Biochemist: The target is basic blue protein: MAQGSGSASQAKFWVALLFCFLVFWENVDAATYTVGGSNGWTFNMATWPRGKRFRAGDTLFFKYDATIHNVVAVNRGGYRSCITPAGAKVYKSGKDEVKLGKGMNYFICNIAGHCESGMKIAINAV

The starting antibody Fv, numbered sequentially along each chain, is: VH: QVQLVQSGAEVKKPGASVKVSCKASGYTFTYPGMNWMRQAPGQGLEWMGWIITNNGFTKYADKFQGRVTFTLDTSISTAYMELSRLRSDDTAVYYCARGGRGDIHLTYWGQGTLVTVSS VL: DVVMTQSPLSLPVTLGQPASISCRSSQSLLNSNGNNLLHWYLQKPGQSPQLLIYKASNRYSGVPDRFSGSGSGTDFTLKISRVEAEDVGVYYCMQTVTKTLTFGQGTKLEIK

Here is the predicted structure of the unmutated complex.
Amino acid sequence: MAQGSGSASQAKFWVALLFCFLVFWENVDAATYTVGGSNGWTFNMATWPRGKRFRAGDTLFFKYDATIHNVVAVNRGGYRSCITPAGAKVYKSGKDEVKLGKGMNYFICNIAGHCESGMKIAINAV
Amino acid sequence: QVQLVQSGAEVKKPGASVKVSCKASGYTFTYPGMNWMRQAPGQGLEWMGWIITNNGFTKYADKFQGRVTFTLDTSISTAYMELSRLRSDDTAVYYCARGGRGDIHLTYWGQGTLVTVSS
Amino acid sequence: DVVMTQSPLSLPVTLGQPASISCRSSQSLLNSNGNNLLHWYLQKPGQSPQLLIYKASNRYSGVPDRFSGSGSGTDFTLKISRVEAEDVGVYYCMQTVTKTLTFGQGTKLEIK
């Protein structure tokens, strides 16, 4: 009887642990965001991140015409001044998946004039 | 078909200002930069600068910095170039031009506006 | 600013003969996507410039196939395989790799 009682208590414990694990698992799942939504990666992107919560390990999906655009991971100075730092990672496939690091992440299109035309984003990933 | 139509020829005296307009029509929104060039009689093409039509940011060639101003009236799809403190060597044909989809290799050109500066 | 140097500045050509125009830049015109951002324009007498070749070697729509562009980095060439009377005018190279656009001095093509 004590073991049957302990078995029912153990079962409730494991069910609760399973629910906590499922909730925890769901909370740590990386999200994928299509930059610019249905418009894709284009000009005038500064407001796109507004209202979204980004975490380290989330993925940004950049969809664009690779004949006219690219994606360049830059530092704060490169974001502000539209300048590509030496050794910057350049993506140019037109369908780039980029994982967010913890803290500030900055991306521009470095085709002349495009970053100045608002083809830039700044994202804090917590 | 994209067209850029500029304002008509102008005659100005030294020290005056001129404002040339460039109206876009048939336009499907692409790269938002509008460029301005000029060409003195018998001379080559000279870039004066650009304005980004979606945010108003400008870049002026060093030679014209302080004398040229680019502006927009987006309600009528029109860009303006104003050149102040005119000199006789500002006599030129002034062009607006812009790139195609995403590229800035000046695909579409206005017809040109002759500005004559004479005393 | 990127300096663009054309050669020759004057090009008299016999009708039906080939012509070649050189453009040299003070720095590489290759961008991060691997494109050479060098473009060629023709300004016919009394007209606005018209695009001929973009990104070094791509003919713009409606440009006759007797026009071709080649080169990479800092050295570029426009060729006309057989010059026709309508080809008379001033040819310009222009670069868009930097935020400041710069033109070559122009090459005046004339039928001699």

Structural biologist: All the structures and outcomes here come from computed predictions, not from measurements.

Biochemist: If heavy-chain I52K were the only difference from the starting design, would binding stay the same?

Structural biologist: No, it is predicted to drop sharply. In CDR-H2, Ile52 rests against the target's Ser117. With lysine, no reliable pose emerges, so there are no new contacts to compare. Perhaps a long, charged side chain cannot fit here. The starting design remains the running best.

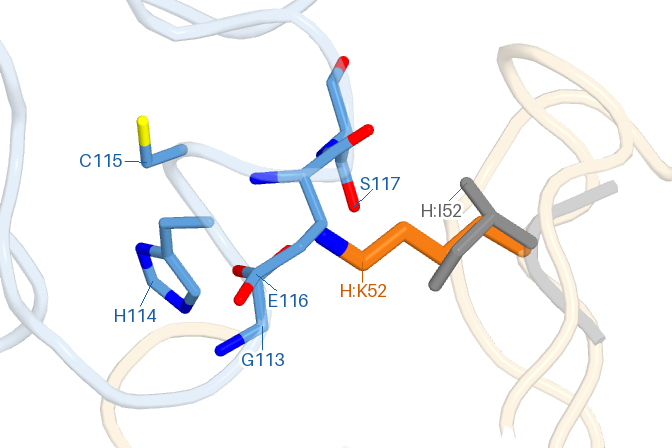
Heavy-chain I52K overlaid on the earlier pose, with the old side chain gray, the new one orange and target residues Gly113 to Ser117 blue. Only one of the repeated predictions is pictured each time, with dashes for its possible hydrogen bonds; the description keeps to bonds found in a majority of the models.

Biochemist: Assuming the heavy-chain D103T design were built, would it beat the running best?

Structural biologist: Probably not; they are predicted to be about even, so Asp103 stays. This CDR-H3 residue grazes target Thr67 and Ile68, while threonine grazes only Ile68. Heavy-chain Tyr31 and Pro32 lose some packing, apparently at little cost.

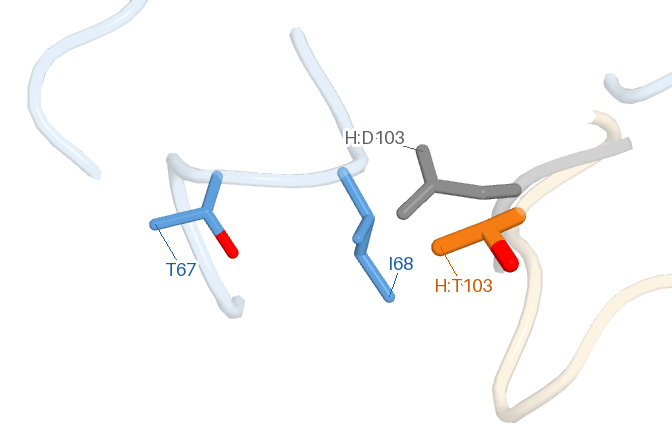
Heavy-chain D103T beside target Thr67 and Ile68.

Biochemist: Should heavy-chain I52S be considered a downgrade?

Structural biologist: No, a predicted upgrade, and it becomes the running best. Where isoleucine only presses on target Ser117, serine hydrogen-bonds to it. Heavy-chain Trp50, Asn54 and Asn55 gain packing against target Gly113, Phe43 and Ser117, respectively, though heavy-chain Tyr31 loses its packing against target Gly113 and His114. A small hydroxyl side chain probably suits this polar partner and lets its neighbours settle closer.

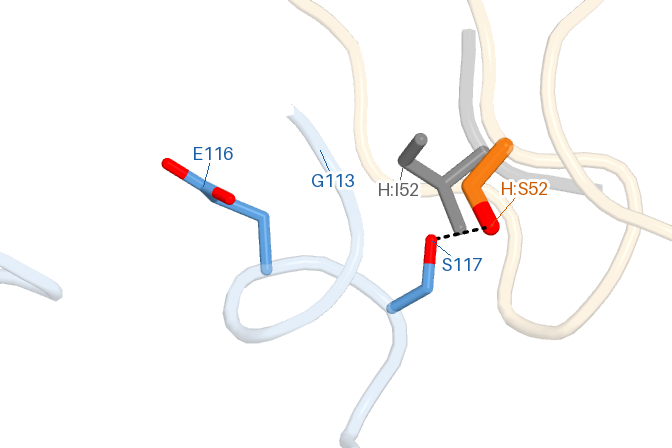
Heavy-chain I52S with target Gly113, Glu116 and Ser117.

Biochemist: What's the effect of heavy-chain G33F on binding?

Structural biologist: Positive, by prediction. Glycine at this CDR-H1 position makes no lasting contact, whereas phenylalanine lies against target Phe43, Gly113, His114 and Ser117. The ring plausibly fills an empty space beside the target's own rings. Heavy-chain Tyr31 also gains a hydrogen bond to target His114, while heavy-chain Arg101 loses a salt bridge to target Asp65. G33F joins I52S in the running best.

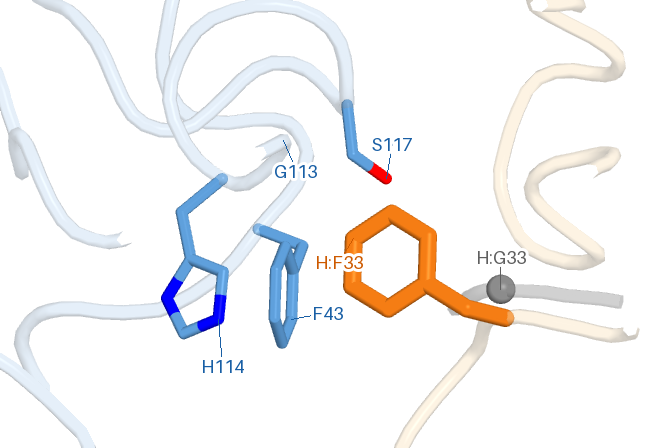
Heavy-chain G33F with target Phe43, Gly113, His114 and Ser117.

Biochemist: With heavy-chain N55K as the only difference, would binding be unchanged?

Structural biologist: No, it is expected to fall steeply. Asn55 hydrogen-bonds to the backbone of target Glu116 and leans on Ser117. Lysine gives up both to lie against target Asn44, and heavy-chain Ser52 loses its hydrogen bond too. The short amide seems to hold CDR-H2 in position.

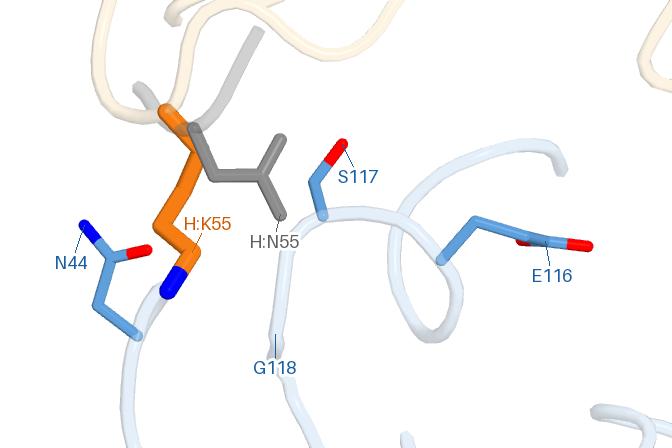
Heavy-chain N55K with target Asn44, Glu116, Ser117 and Gly118.

Biochemist: Would a design with light-chain N33Q outdo the running best?

Structural biologist: Probably not; it is predicted to fall far short. In CDR-L1, Asn33 hydrogen-bonds to target Asn70 and the backbones of Ala66 and His69. Glutamine keeps the backbone bonds but loses Asn70, which light-chain Ser32 picks up. Since both side chains are amides, the extra length is the likely problem.

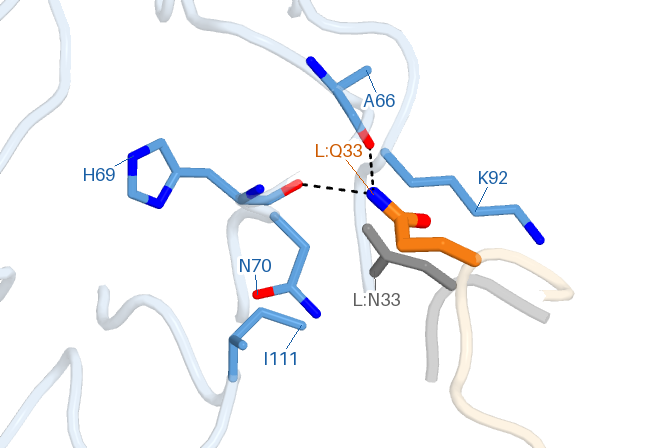
Light-chain N33Q near target Ala66, His69 and Asn70.

Biochemist: Is heavy-chain G102D together with I104P a downgrade?

Structural biologist: Yes, a large one in the predictions. Locally, CDR-H3 contacts change little: Gly102 brushes target Ile68, aspartate also brushes Thr42 and His69, and proline rests on Ile68 as Ile104 does. Elsewhere, despite some new contacts, light-chain Asn33 loses its bond to target Asn70, and heavy-chain Asn55 its packing against target Ser117. A stiffer loop may shift the antibody, but neither edit can be blamed individually.

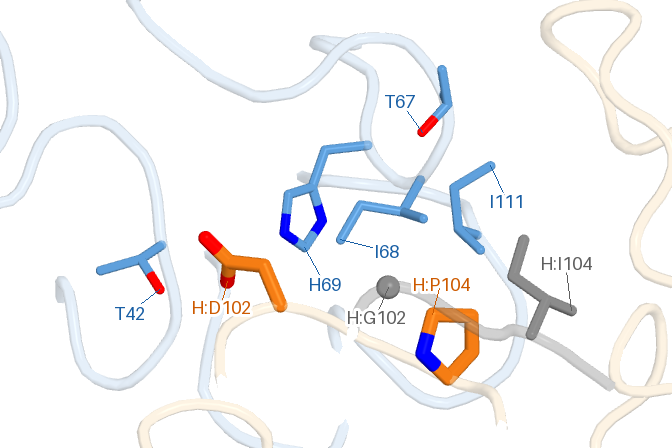
Heavy-chain G102D and I104P near target Thr42, Ile68 and His69.

Biochemist: Briefly, what is the effect of heavy-chain N54T plus N55R?

Structural biologist: Strongly negative, as modelled. Threonine, like Asn54, only skims target Phe43, Asn44 and Ser117. Arginine lies against target Ser117 and Gly118 but lacks Asn55's bond to the Glu116 backbone, and heavy-chain Phe33 and Trp50 lose packing. The resemblance to N55K suggests that long, positive side chains fit poorly at 55, although this pair doesn't isolate that edit.

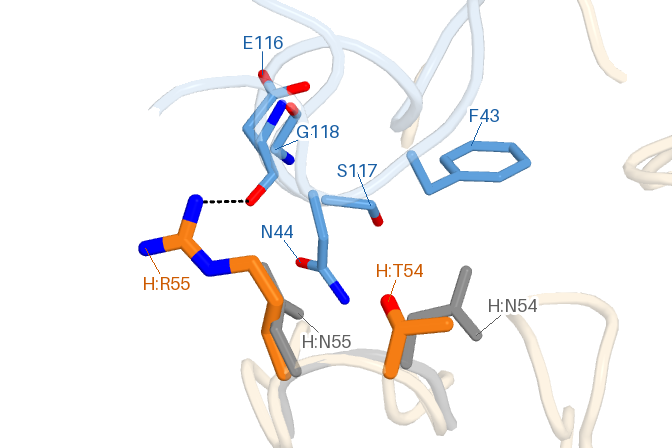
Heavy-chain N54T and N55R with target Phe43, Asn44 and Glu116 to Gly118.

Biochemist: If heavy-chain F33H were the only change, would binding hold steady?

Structural biologist: No, predicted binding decreases. Histidine hydrogen-bonds to target Ser117 and the Gly113 backbone, but of phenylalanine's broad packing it retains only Gly113. Heavy-chain Tyr31 also loses its bond to target His114. The new polar contacts apparently don't repay the loss of a larger, hydrophobic ring.

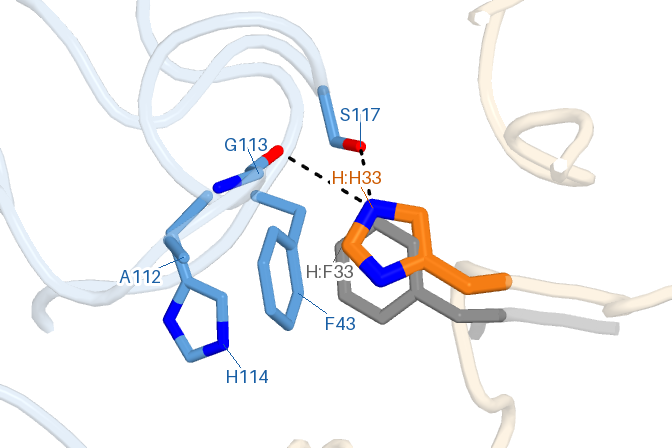
Heavy-chain F33H near target Phe43, Gly113, His114 and Ser117.

Biochemist: If built, would the heavy-chain N54R design beat the running best?

Structural biologist: Probably not; the predictions put them roughly level, so Asn54 stays. Arginine turns glancing contacts into packing against target Phe43 and a hydrogen bond from its own backbone to target Asn44. The contacts don't explain why that brings no gain.

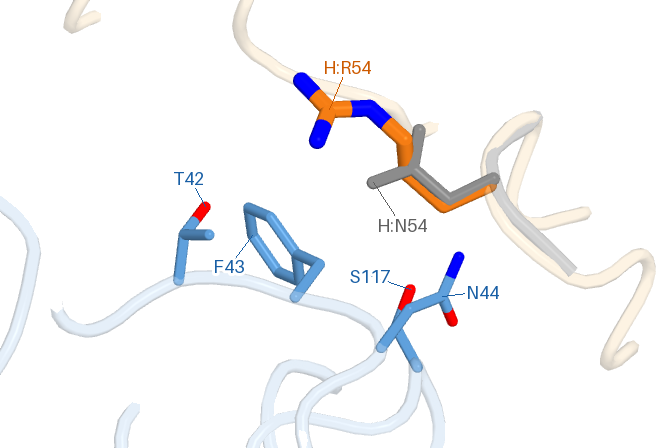
Heavy-chain N54R with target Thr42, Phe43, Asn44 and Ser117.

Biochemist: Should light-chain K99R count as a step down?

Structural biologist: No, essentially a lateral move in predicted binding, and Lys99 is retained. At this CDR-L3 position, both residues sit against target Ala112 and Glu116 and form a salt bridge with the latter. Arginine lacks lysine's hydrogen bond to the target's Cys82 backbone, which suggests that bond is dispensable.

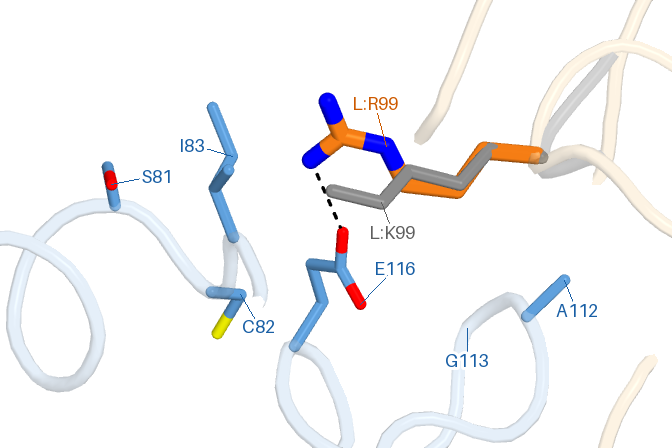
Light-chain K99R near target Cys82, Ala112 and Glu116.

Biochemist: And the effect of heavy-chain F57L with light-chain K99V?

Structural biologist: Negative, as computed. Leucine meets target Glu116 as Phe57 does. Valine keeps Lys99's contact with target Ala112 but loses the Cys82 bond and both the packing and the salt bridge with Glu116. The missing charge pair is a plausible cause, though the leucine may contribute.

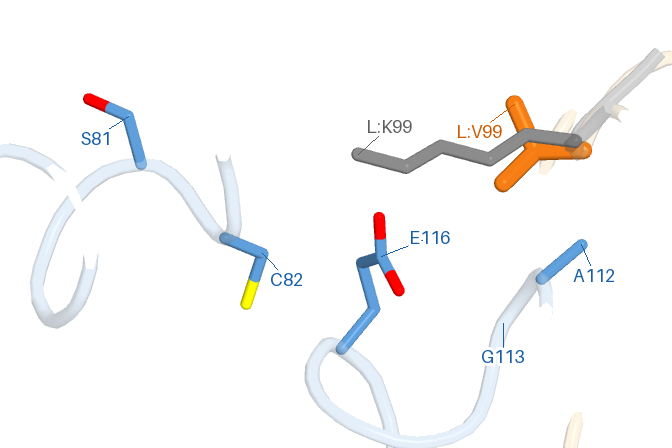
Light-chain K99V near target Cys82, Ala112 and Glu116.

Biochemist: Would binding remain the same with heavy-chain S52E alone?

Structural biologist: No, it is predicted to weaken greatly. Ser52 hydrogen-bonds to target Ser117, whereas glutamate yields no dependable pose. Lysine does likewise, so I infer that this spot excludes long side chains of either charge.

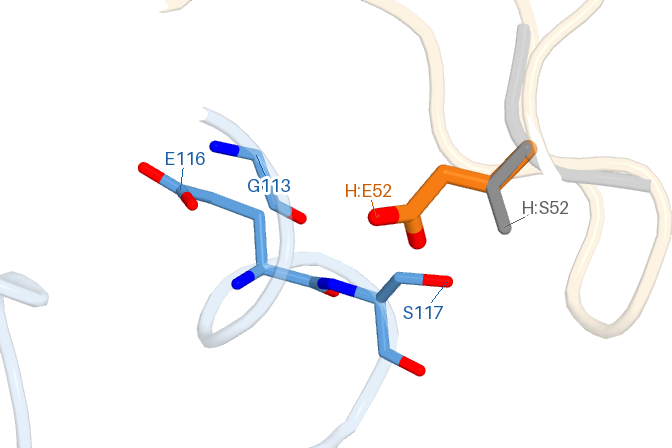
Heavy-chain S52E overlaid on the earlier pose, with target Gly113, Glu116 and Ser117.

Biochemist: Would a design combining heavy-chain D103G and light-chain L37M beat the running best?

Structural biologist: Most likely, yes; predicted binding improves, and both edits carry forward. Asp103 has no stable contact in the preceding design, and glycine merely grazes target Ile68. Neither leucine nor methionine at light-chain 37 steadily touches the target, and heavy-chain Ile104 loses its packing against target Ile68. These contacts don't explain the gain, and neither edit can take sole credit.

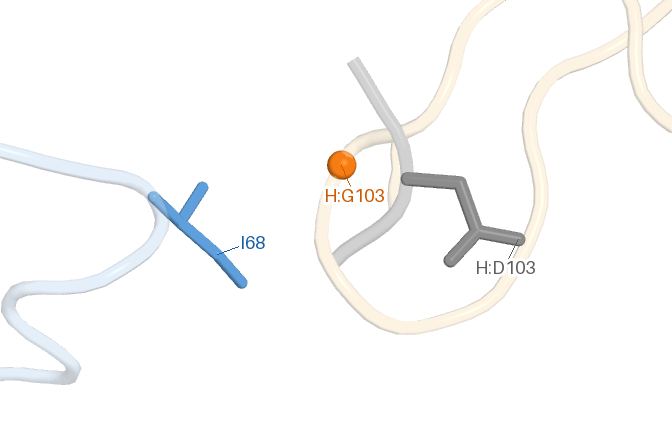
Heavy-chain D103G beside target Ile68.

Biochemist: Is heavy-chain F33T a downgrade from that running best?

Structural biologist: Yes, a severe one by prediction. Phenylalanine spans target Phe43, Gly113, His114 and Ser117, while threonine hardly reaches Gly113 and Ser117. Heavy-chain Tyr31 also comes away from target Phe43. Threonine is probably too small to cover this patch.

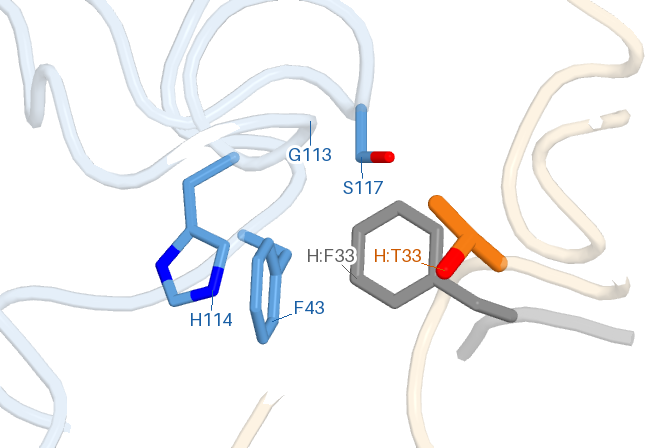
Heavy-chain F33T with target Phe43, Gly113, His114 and Ser117.

Biochemist: Which design is best overall?

Structural biologist: The one carrying heavy-chain G33F, I52S and D103G with light-chain L37M. It is predicted to bind far better than the start, and its interface is modelled with confidence. Its sequence is: VH: QVQLVQSGAEVKKPGASVKVSCKASGYTFTYPFMNWMRQAPGQGLEWMGWISTNNGFTKYADKFQGRVTFTLDTSISTAYMELSRLRSDDTAVYYCARGGRGGIHLTYWGQGTLVTVSS VL: DVVMTQSPLSLPVTLGQPASISCRSSQSLLNSNGNNMLHWYLQKPGQSPQLLIYKASNRYSGVPDRFSGSGSGTDFTLKISRVEAEDVGVYYCMQTVTKTLTFGQGTKLEIK

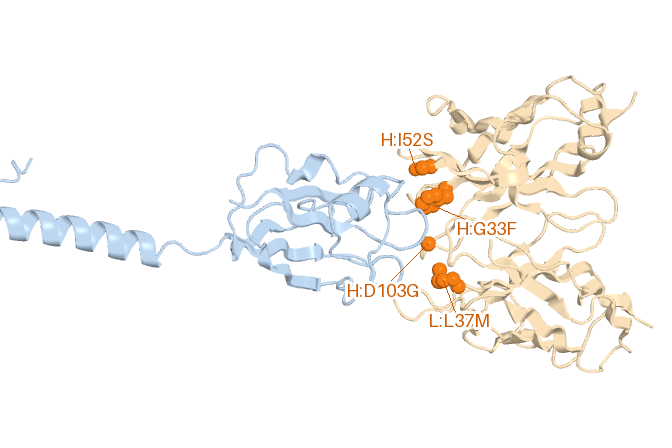
The whole final complex, with the target pale blue, the antibody pale orange and side chains that differ from the start as orange spheres.

Biochemist: What does this target want from a binder?

Structural biologist: The predictions favor a hydrophobic aromatic ring at heavy-chain 33, covering target Phe43 and His114 alongside heavy-chain Tyr31. Around target Glu116 and Ser117, they favor short hydrogen-bonding side chains: serine at heavy-chain 52 and asparagine at 55. In the light chain, they prefer asparagine at 33 for target Asn70 and the nearby backbone, and probably a positive residue at 99, lysine or arginine, opposite target Glu116. Heavy-chain 54 and 103 look more tolerant.

They disfavor long, charged residues at heavy-chain 52 and 55, smaller or more polar ones at heavy-chain 33, a longer amide at light-chain 33, and aspartate with proline at heavy-chain 102 and 104. Extra contacts alone don't ensure better predicted binding; each side chain's size and reach seem to matter more.